A minibinder for the myosin-M PH domain

The target is the PH domain of the myosin-M heavy chain from Dictyostelium discoideum.

Target sequence: TLLMEGTVSAVKELNSEDSLSRTLFLFNNLILICSFGTNVLSTAINQFKTKKLKLKAKIPISDSRLIFVSDTDSVKYALEIVNIKEDSNYILCFNNDQDRSKWFKQIKALIQ

Starting binder sequence: QSLKERLMRRGRRYYERNRERMMRRGRRQLRRAEAGEDEEDEEEEEDAAEDAGLPEEEQMVRIYGLAYYIAEVATQ

A model of the two together, with the target as the first chain:
């Protein structure tokens, strides 16, 4: 079940080229980290805009830990998600504290 | 209730009605992400052309539907 959708300003663990903007989808059992954009399709006479979603990473909720990351000069409004079984971690930088708090609360409830 | 919430519910219904076709799209997304590939193939171009010209709301409905398919395939 899809519970929430939102945008983060950076995902620092993955790739500096991919750290600009990501769209998150929170399902009850996993989080999808995606890139979301607009493609321009050209025809002989017109250009059309279409929306495009590409999956970049998936984070299982099971065996994950959620860490509230203290703000620094370079990293603000961040949460860290660590999955021990997958040996992975992700730093999600939200646009404001309200979004970070909302996502923290919802993800924490799922992890229990 | 917000527009986003309505579009997400419409996306779920779209996903339910179009499961087999969109499941293939979800599998492709997972394979690409696992391989670290960023290439687009013929099927992806056909999907984009199919969505071309749709109102933005309808395109978002299909985006949410795709997220559902990816999540379903990822949990199998």
């Amino acid at each position: 079940t899809l519970l929430m959708e939102g945008t983060v300003s950076a995902v620092k663990e993955l790739n500096s080229e991919d750290s600009l903007s990501r769209t998150l989808f929170l399902f009850n059992n996993l989080i999808l980290i995606c890139s979301f954009g607009t493609n321009v399709l050209s025809t002989a006479i017109n250009q059309f805009k279409t929306k495009k979603l590409k999956l970049k990473a998936k984070i299982p909720i099971s065996d994950s830990r959620l860490i509230f990351v203290s703000d620094t000069d370079s990293v603000k409004y961040a949460l860290e998600i660590v999955n021990i079984k997958e040996d992975s971690n992700y730093i999600l930088c939200f646009n404001n504290d309200q979004d970070r708090s909302k996502w923290f609360k919802q993800i924490k409830a799922l992890i229990q | 209730q917000s527009l986003k919430e309505r579009l997400m519910r419409r996306g779920r219904r779209y996903y339910e009605r179009n499961r087999e076709r969109m499941m293939r799209r979800g599998r492709r997304q997972l394979r690409r992400a696992e391989a670290g590939e960023d290439e687009e193939d013929e099927e992806e171009e056909e999907d984009a052309a199919e969505d071309a010209g749709l109102p933005e709301e309808e395109q978002m409905v299909r985006i949410y539907g795709l997220a559902y398919y990816i999540a379903e395939v990822a949990t199998q």

Every structure and every effect on binding described here is inferred by computation rather than measured.

The first mutant carries the swaps Y64H and A67Y in the binder's fourth helix, and is predicted to be affinity-reducing. Tyr64 rests against target Glu5 and Phe25, whereas histidine hydrogen-bonds to the glutamate and leaves the phenylalanine. Ala67 sits against target Phe25 and Phe27, but tyrosine reaches instead to target Leu32, Cys34, Leu53 and Leu55, hydrogen-bonding to the backbone of the last two. The new bonds may not repay the lost packing on the aromatic rings. The starting design remains the baseline.

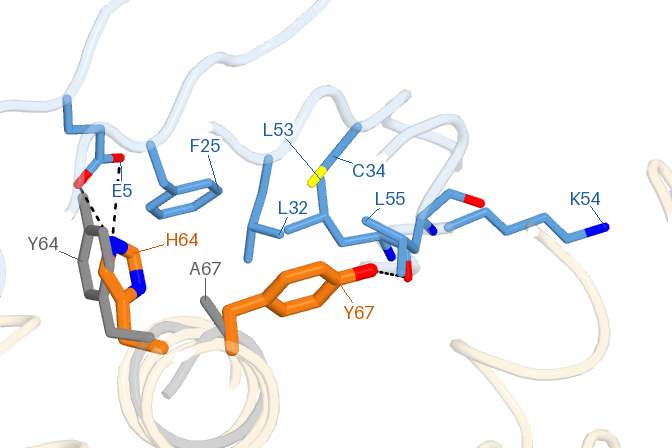
Y64H and A67Y near target Glu5, Phe25, Leu53 and Leu55, with old side chains in gray, new ones in orange and target residues in blue. Throughout, dashed lines are the polar contacts of just the one model drawn; a bond that most other predictions lack is treated as absent in the text.

Against the baseline, Q59R with I63V is predicted to make a poorer binder. Gln59 hydrogen-bonds to the backbone of target Lys49 and Lys51, while arginine finds no lasting partner. Valine keeps Ile63's contacts with target Phe36 and Leu53 but falls short of target Lys51 and Lys52. Both swaps seem to loosen the hold on the same strand, and neither is kept.

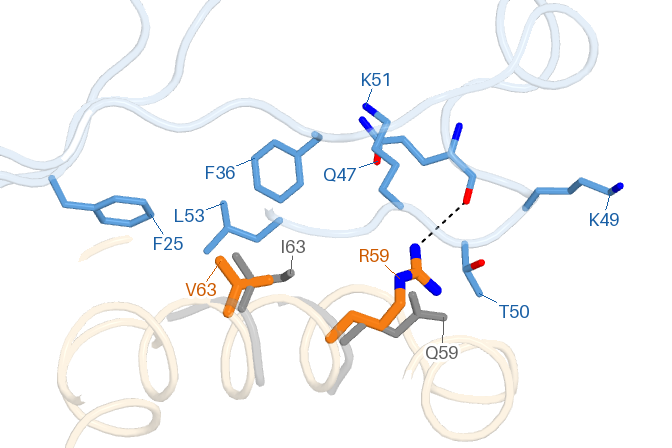
Q59R and I63V beside target Phe36, Lys49, Lys51 and Leu53.

The mutant with A67F and I70L is, by prediction, probably a worse binder. Phenylalanine retains the alanine's contacts and adds target Leu32, Cys34 and Leu53, while Leu70 meets target Leu32 and Leu55 as isoleucine does. Nearby, however, binder Met60 parts from target Phe36, and binder Ile63 from target Lys52. The large ring may gain its contacts by displacing the rest of the helix, although the swaps cannot be judged separately.

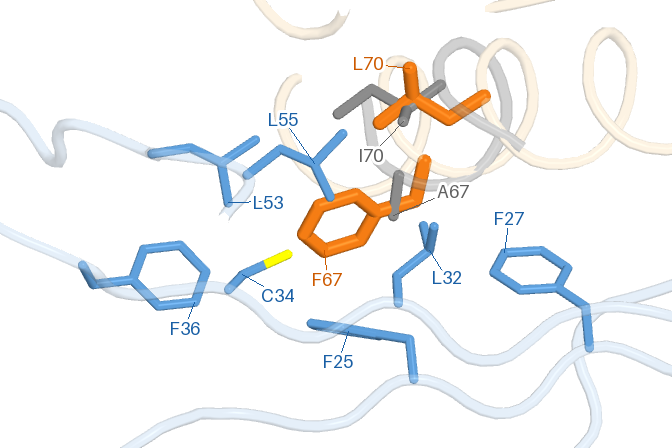
A67F and I70L among target Phe25, Phe27, Leu32, Cys34 and Leu53.

Taken together, E34R and Q59E appear to disfavor binding in the model. Binder Glu34 only grazes target Lys58, and arginine, which shares the lysine's charge, makes no stable contact. Glu59 keeps the hydrogen bond to the backbone of target Lys51 but loses the one to target Lys49. A plausible cost is that a carboxylate only accepts hydrogen bonds, whereas glutamine's amide also donates them. The baseline stands.

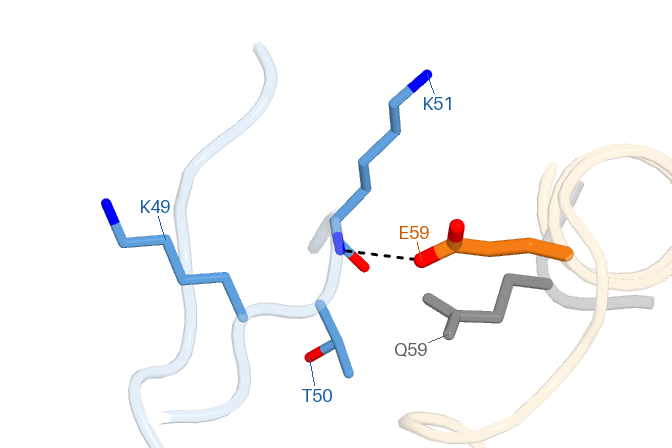
Q59E alongside target Lys49, Thr50 and Lys51.

The pairing of A67R and Y68H is computed to be strongly affinity-reducing. In the baseline, Ala67 lies on target Phe25 and Phe27, and Tyr68 covers target Leu2 and Phe27 while hydrogen-bonding to the leucine's backbone. The mutant cannot be placed reliably on the target, so its contacts are unknown. Forcing a long, charged side chain into a close hydrophobic contact is a likely cause, though the histidine may contribute. Both swaps are discarded.

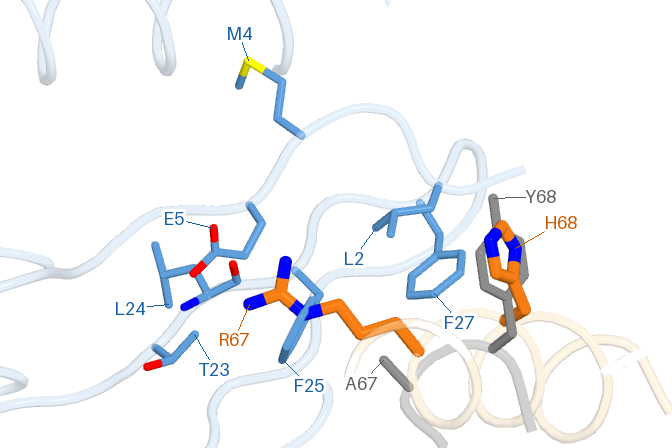
A67R and Y68H, superimposed on the baseline's pose, near target Leu2, Phe25 and Phe27.

Relative to the baseline, Q29E with A33F is predicted to give a better binder. Both lie in the binder's second helix. Ala33 touches only target Leu55, but phenylalanine extends along the target strand from Leu55 to Lys58. Glu29 keeps glutamine's hydrogen bond to the backbone of target Leu55 and gives up the one to target Leu53. The ring's broader coverage is the likelier source of the gain, though it is not tested alone. This mutant becomes the baseline.

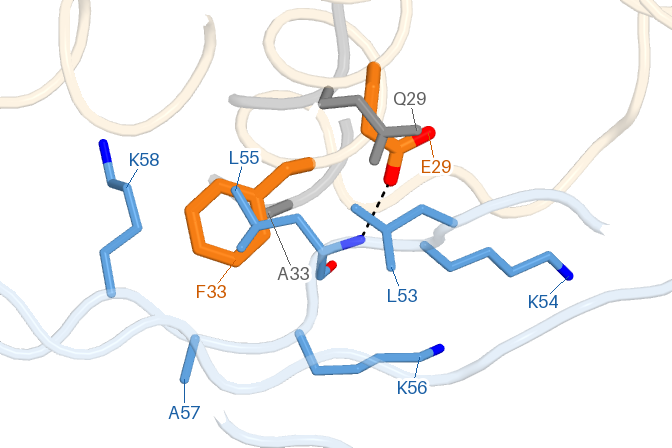
Q29E and A33F along the target strand from Leu53 to Lys58.

E16L with L30M is modelled as probably a neutral change. Binder position 16 has no regular contact with the target as either residue. Met30 settles against target Leu55, which Leu30 only brushes, but binder Arg32 comes close to the like charge of target Lys54. Small gains and costs may cancel, and the swaps are not retained.

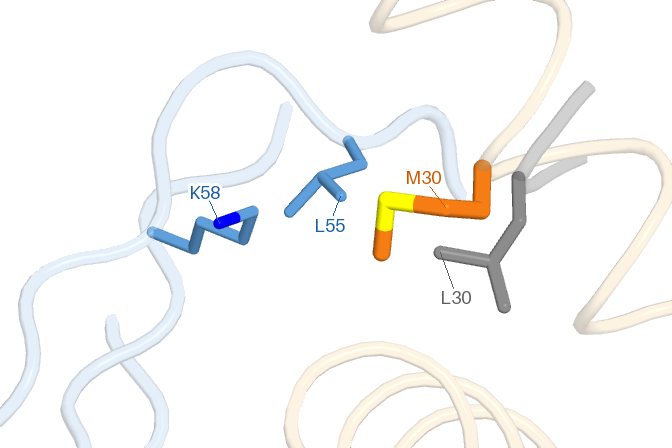
L30M near target Leu55 and Lys58.

As a pair, L3R and D38E appear binding-neutral in the prediction. Neither leucine nor arginine at binder position 3 engages the target. Asp38, in a binder loop, forms a salt bridge with target Lys54 that the longer glutamate does not sustain. That bridge seems worth little here, as is common for ion pairs that compete with water. The baseline is unchanged.

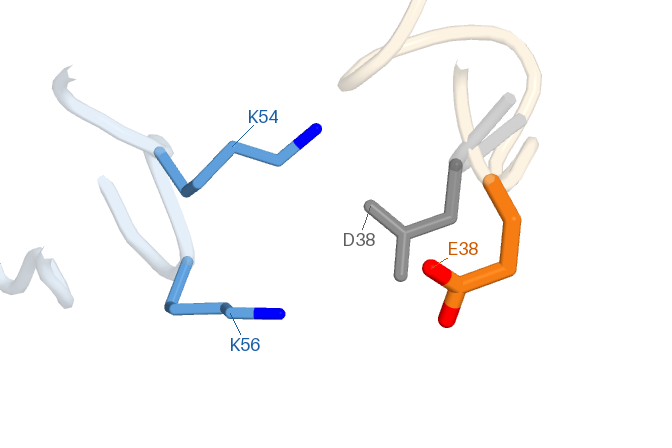
D38E near target Lys54 and Lys56.

The mutant combining A48I and Y64L is predicted to be affinity-neutral. In the binder's third helix, Ala48 touches target Asn39, and isoleucine reaches target Leu41 as well. Leu64 drops the tyrosine's contact with target Glu5 but stays on target Phe25. An aliphatic side chain may therefore suffice at 64, unless the isoleucine masks a loss. Neither swap is carried forward.

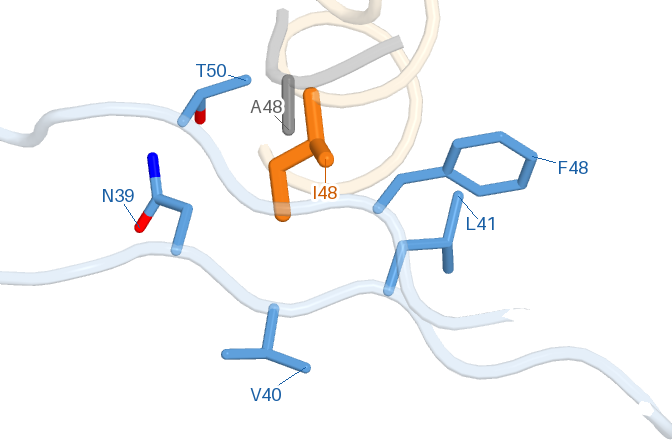
A48I beside target Asn39, Leu41 and Phe48.

Compared with the baseline, M8F with T75R is expected to leave binding essentially unchanged. Met8 lies against target Leu2 and Met4, and phenylalanine adds target Glu5. Arginine only skims the target loop around Asn29, where Thr75 sits closely. Binder Lys4 and Tyr68 also lose their hydrogen bonds to the target backbone, which may offset the ring's added packing. The mutant is set aside.

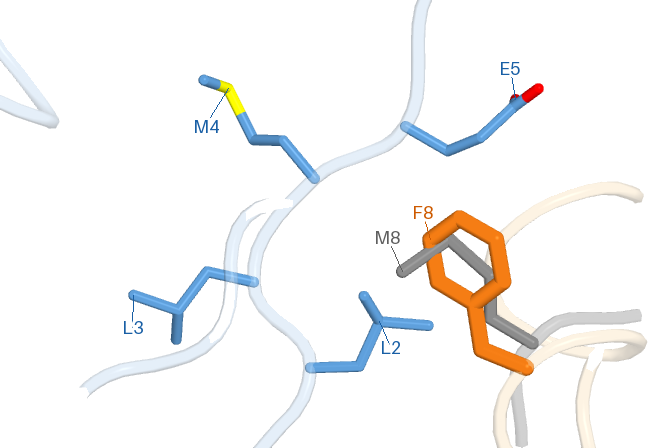
M8F against target Leu2, Met4 and Glu5.

For E44D with Y68R, the computed verdict is probably a neutral change. Glu44 forms a salt bridge with target Lys52, which aspartate here scarcely reaches. Tyr68 rests on target Thr1, Leu2 and Phe27 and bonds to the leucine's backbone, whereas arginine makes only glancing contact. The contacts do not explain why these losses cost so little. The baseline stays.

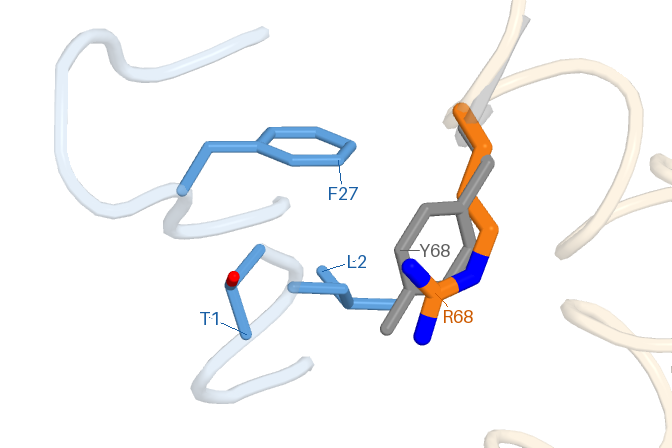
Y68R near target Thr1, Leu2 and Phe27.

Taken together, E44D and Y68L appear to favor binding in the model. This time Asp44 holds the salt bridge to target Lys52. Leu68 gives up the tyrosine's backbone hydrogen bond but remains seated on target Leu2 and Phe27. Only position 68 differs from the preceding mutant, so leucine is preferred to arginine, presumably because its neighbors are nonpolar. The gain over the baseline still belongs to the pair, and both swaps are carried forward.

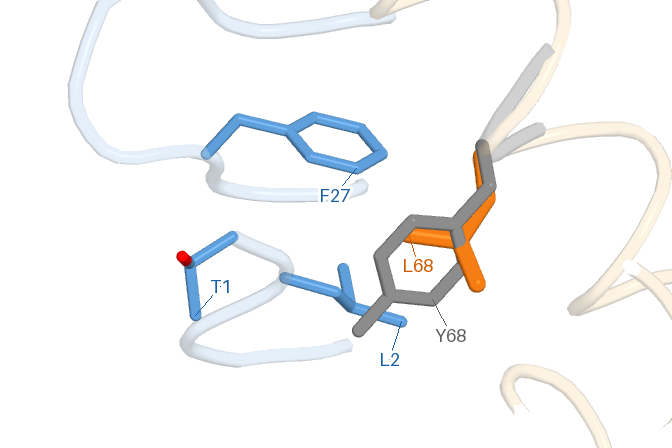
Y68L near target Thr1, Leu2 and Phe27.

The mutant bearing A48G and M60D is computed to be affinity-reducing. Glycine lacks the methyl group that meets target Asn39, and it tends to destabilize helices. Met60 lies against target Phe36 and Lys51, while aspartate offers only a salt bridge to the lysine. An ion pair is probably a poor exchange for that packing, though either swap could be responsible. Neither is kept.

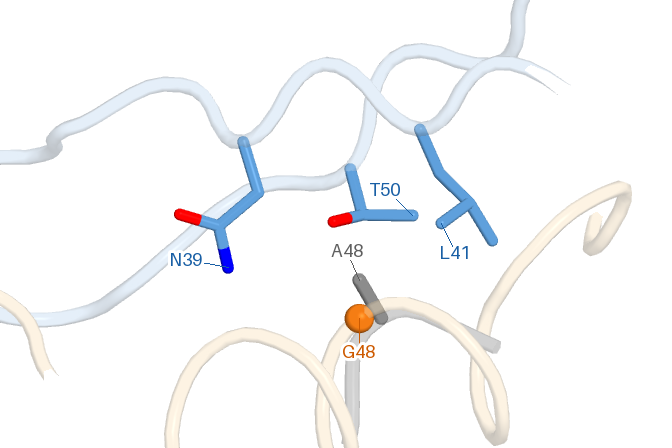
A48G beside target Asn39, Leu41 and Thr50.

Against the baseline, I70L with T75S is predicted to bind about equally well. Ile70 sits on target Leu32, which leucine touches only lightly. Ser75 replaces threonine's packing against target Asn29 with a hydrogen bond. These conservative swaps may each matter little or may balance, and the baseline is retained.

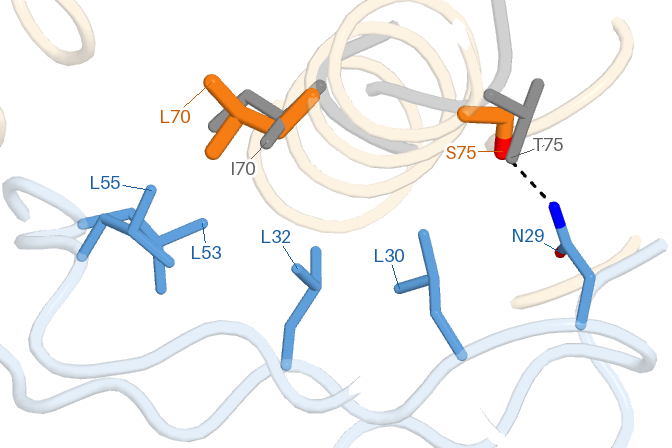
I70L and T75S near target Asn29, Leu32 and Leu53.

E29V with F33Y is, by prediction, probably a better binder. Glu29 lies along target Lys54 and hydrogen-bonds to the backbone of target Leu55, whereas valine packs directly against that leucine. Tyr33 covers the same stretch as phenylalanine, from target Leu55 to Lys58. Nonpolar contact at 29 may be worth more than a bond from a partly desolvated carboxylate, though the tyrosine's hydroxyl could also matter. The pair enters the baseline.

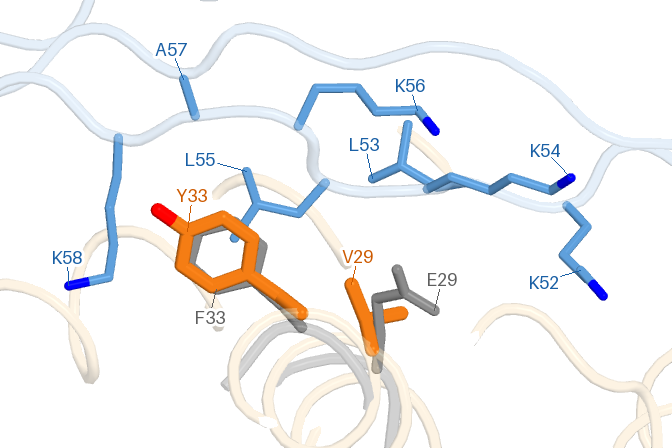
E29V and F33Y along the target strand from Lys52 to Lys58.

In combination, V29E and D38E appear to disfavor modelled binding. The restored Glu29 regains its backbone hydrogen bond at the expense of valine's packing on target Leu55. Glu38 forms a salt bridge with target Lys56 in place of aspartate's with target Lys54. Because the earlier mutant containing D38E is neutral, suspicion falls on the loss of valine, although the background differs. The baseline keeps Val29 and Asp38.

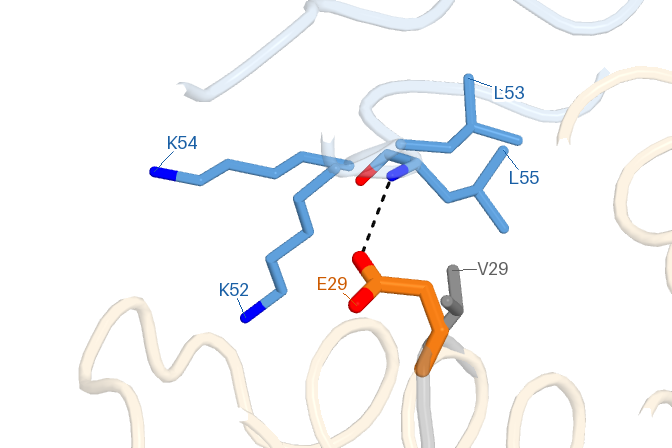
V29E beside target Leu53, Lys54 and Leu55.

The mutant with I63Q and A67I is predicted to be affinity-reducing. Ile63 spans target Phe36 and Leu53, but glutamine leaves the leucine for target Lys51. Ile67 adds target Phe27 and Leu53 to the alanine's contact with target Phe25, while binder Lys4 loses its salt bridge and hydrogen bond to target Glu5. A polar group in a hydrophobic patch, extra bulk that shifts the binder, or both could explain the result. The swaps are dropped.

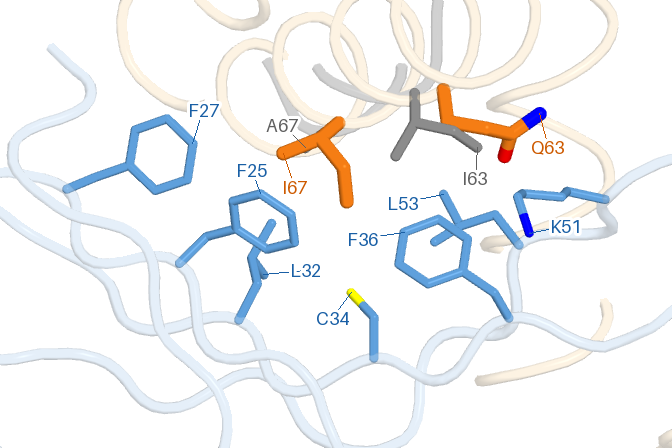
I63Q and A67I among target Phe25, Phe27, Phe36, Lys51 and Leu53.

The best design overall carries Q29V, A33Y, E44D and Y68L relative to the start. It is predicted to bind far better than the starting design, and its interface is modelled with confidence.

Final binder sequence: QSLKERLMRRGRRYYERNRERMMRRGRRVLRRYEAGEDEEDEEDEEDAAEDAGLPEEEQMVRIYGLALYIAEVATQ

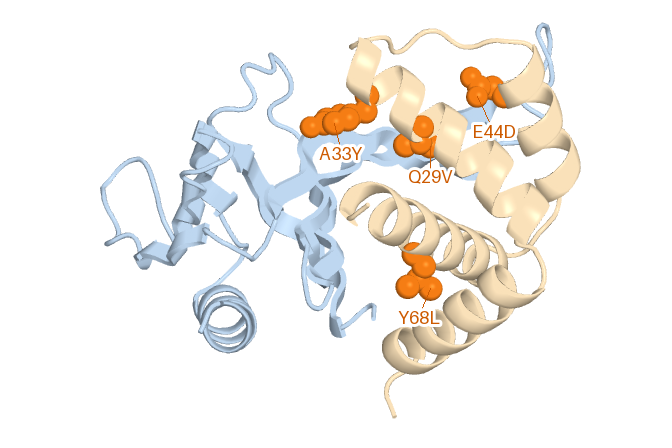
The final complex, with the target in pale blue, the binder in pale orange and the side chains that differ from the start as orange spheres.

The predictions favor a binder whose fourth helix lays nonpolar side chains across target Phe25, Phe27, Leu32, Phe36 and Leu53. Binder Met60, Ile63, Leu66, Ile70 and Ala71 supply much of this surface, with tyrosine or perhaps leucine at 64 and leucine at 68. Position 67 seems best left as alanine: every mutant that enlarges it fares worse, although each carries another swap too. From the second helix, the predictions favor valine at 29 against target Leu55 and an aromatic ring at 33 along target Leu55 to Lys58.

Around this core, they favor glutamine at binder position 59 to hydrogen-bond to the target backbone. The best design also pairs binder Lys4 with target Glu5, and acidic residues at 38, 40, 44 and 56 with the target's lysines, though not every salt bridge appears necessary. The changes to avoid, on these predictions, are bulk or charge at 67, a charge at 59, and polar replacements at 60 and 63. Added contacts alone are a poor guide, since several mutants gain them locally while losing others elsewhere.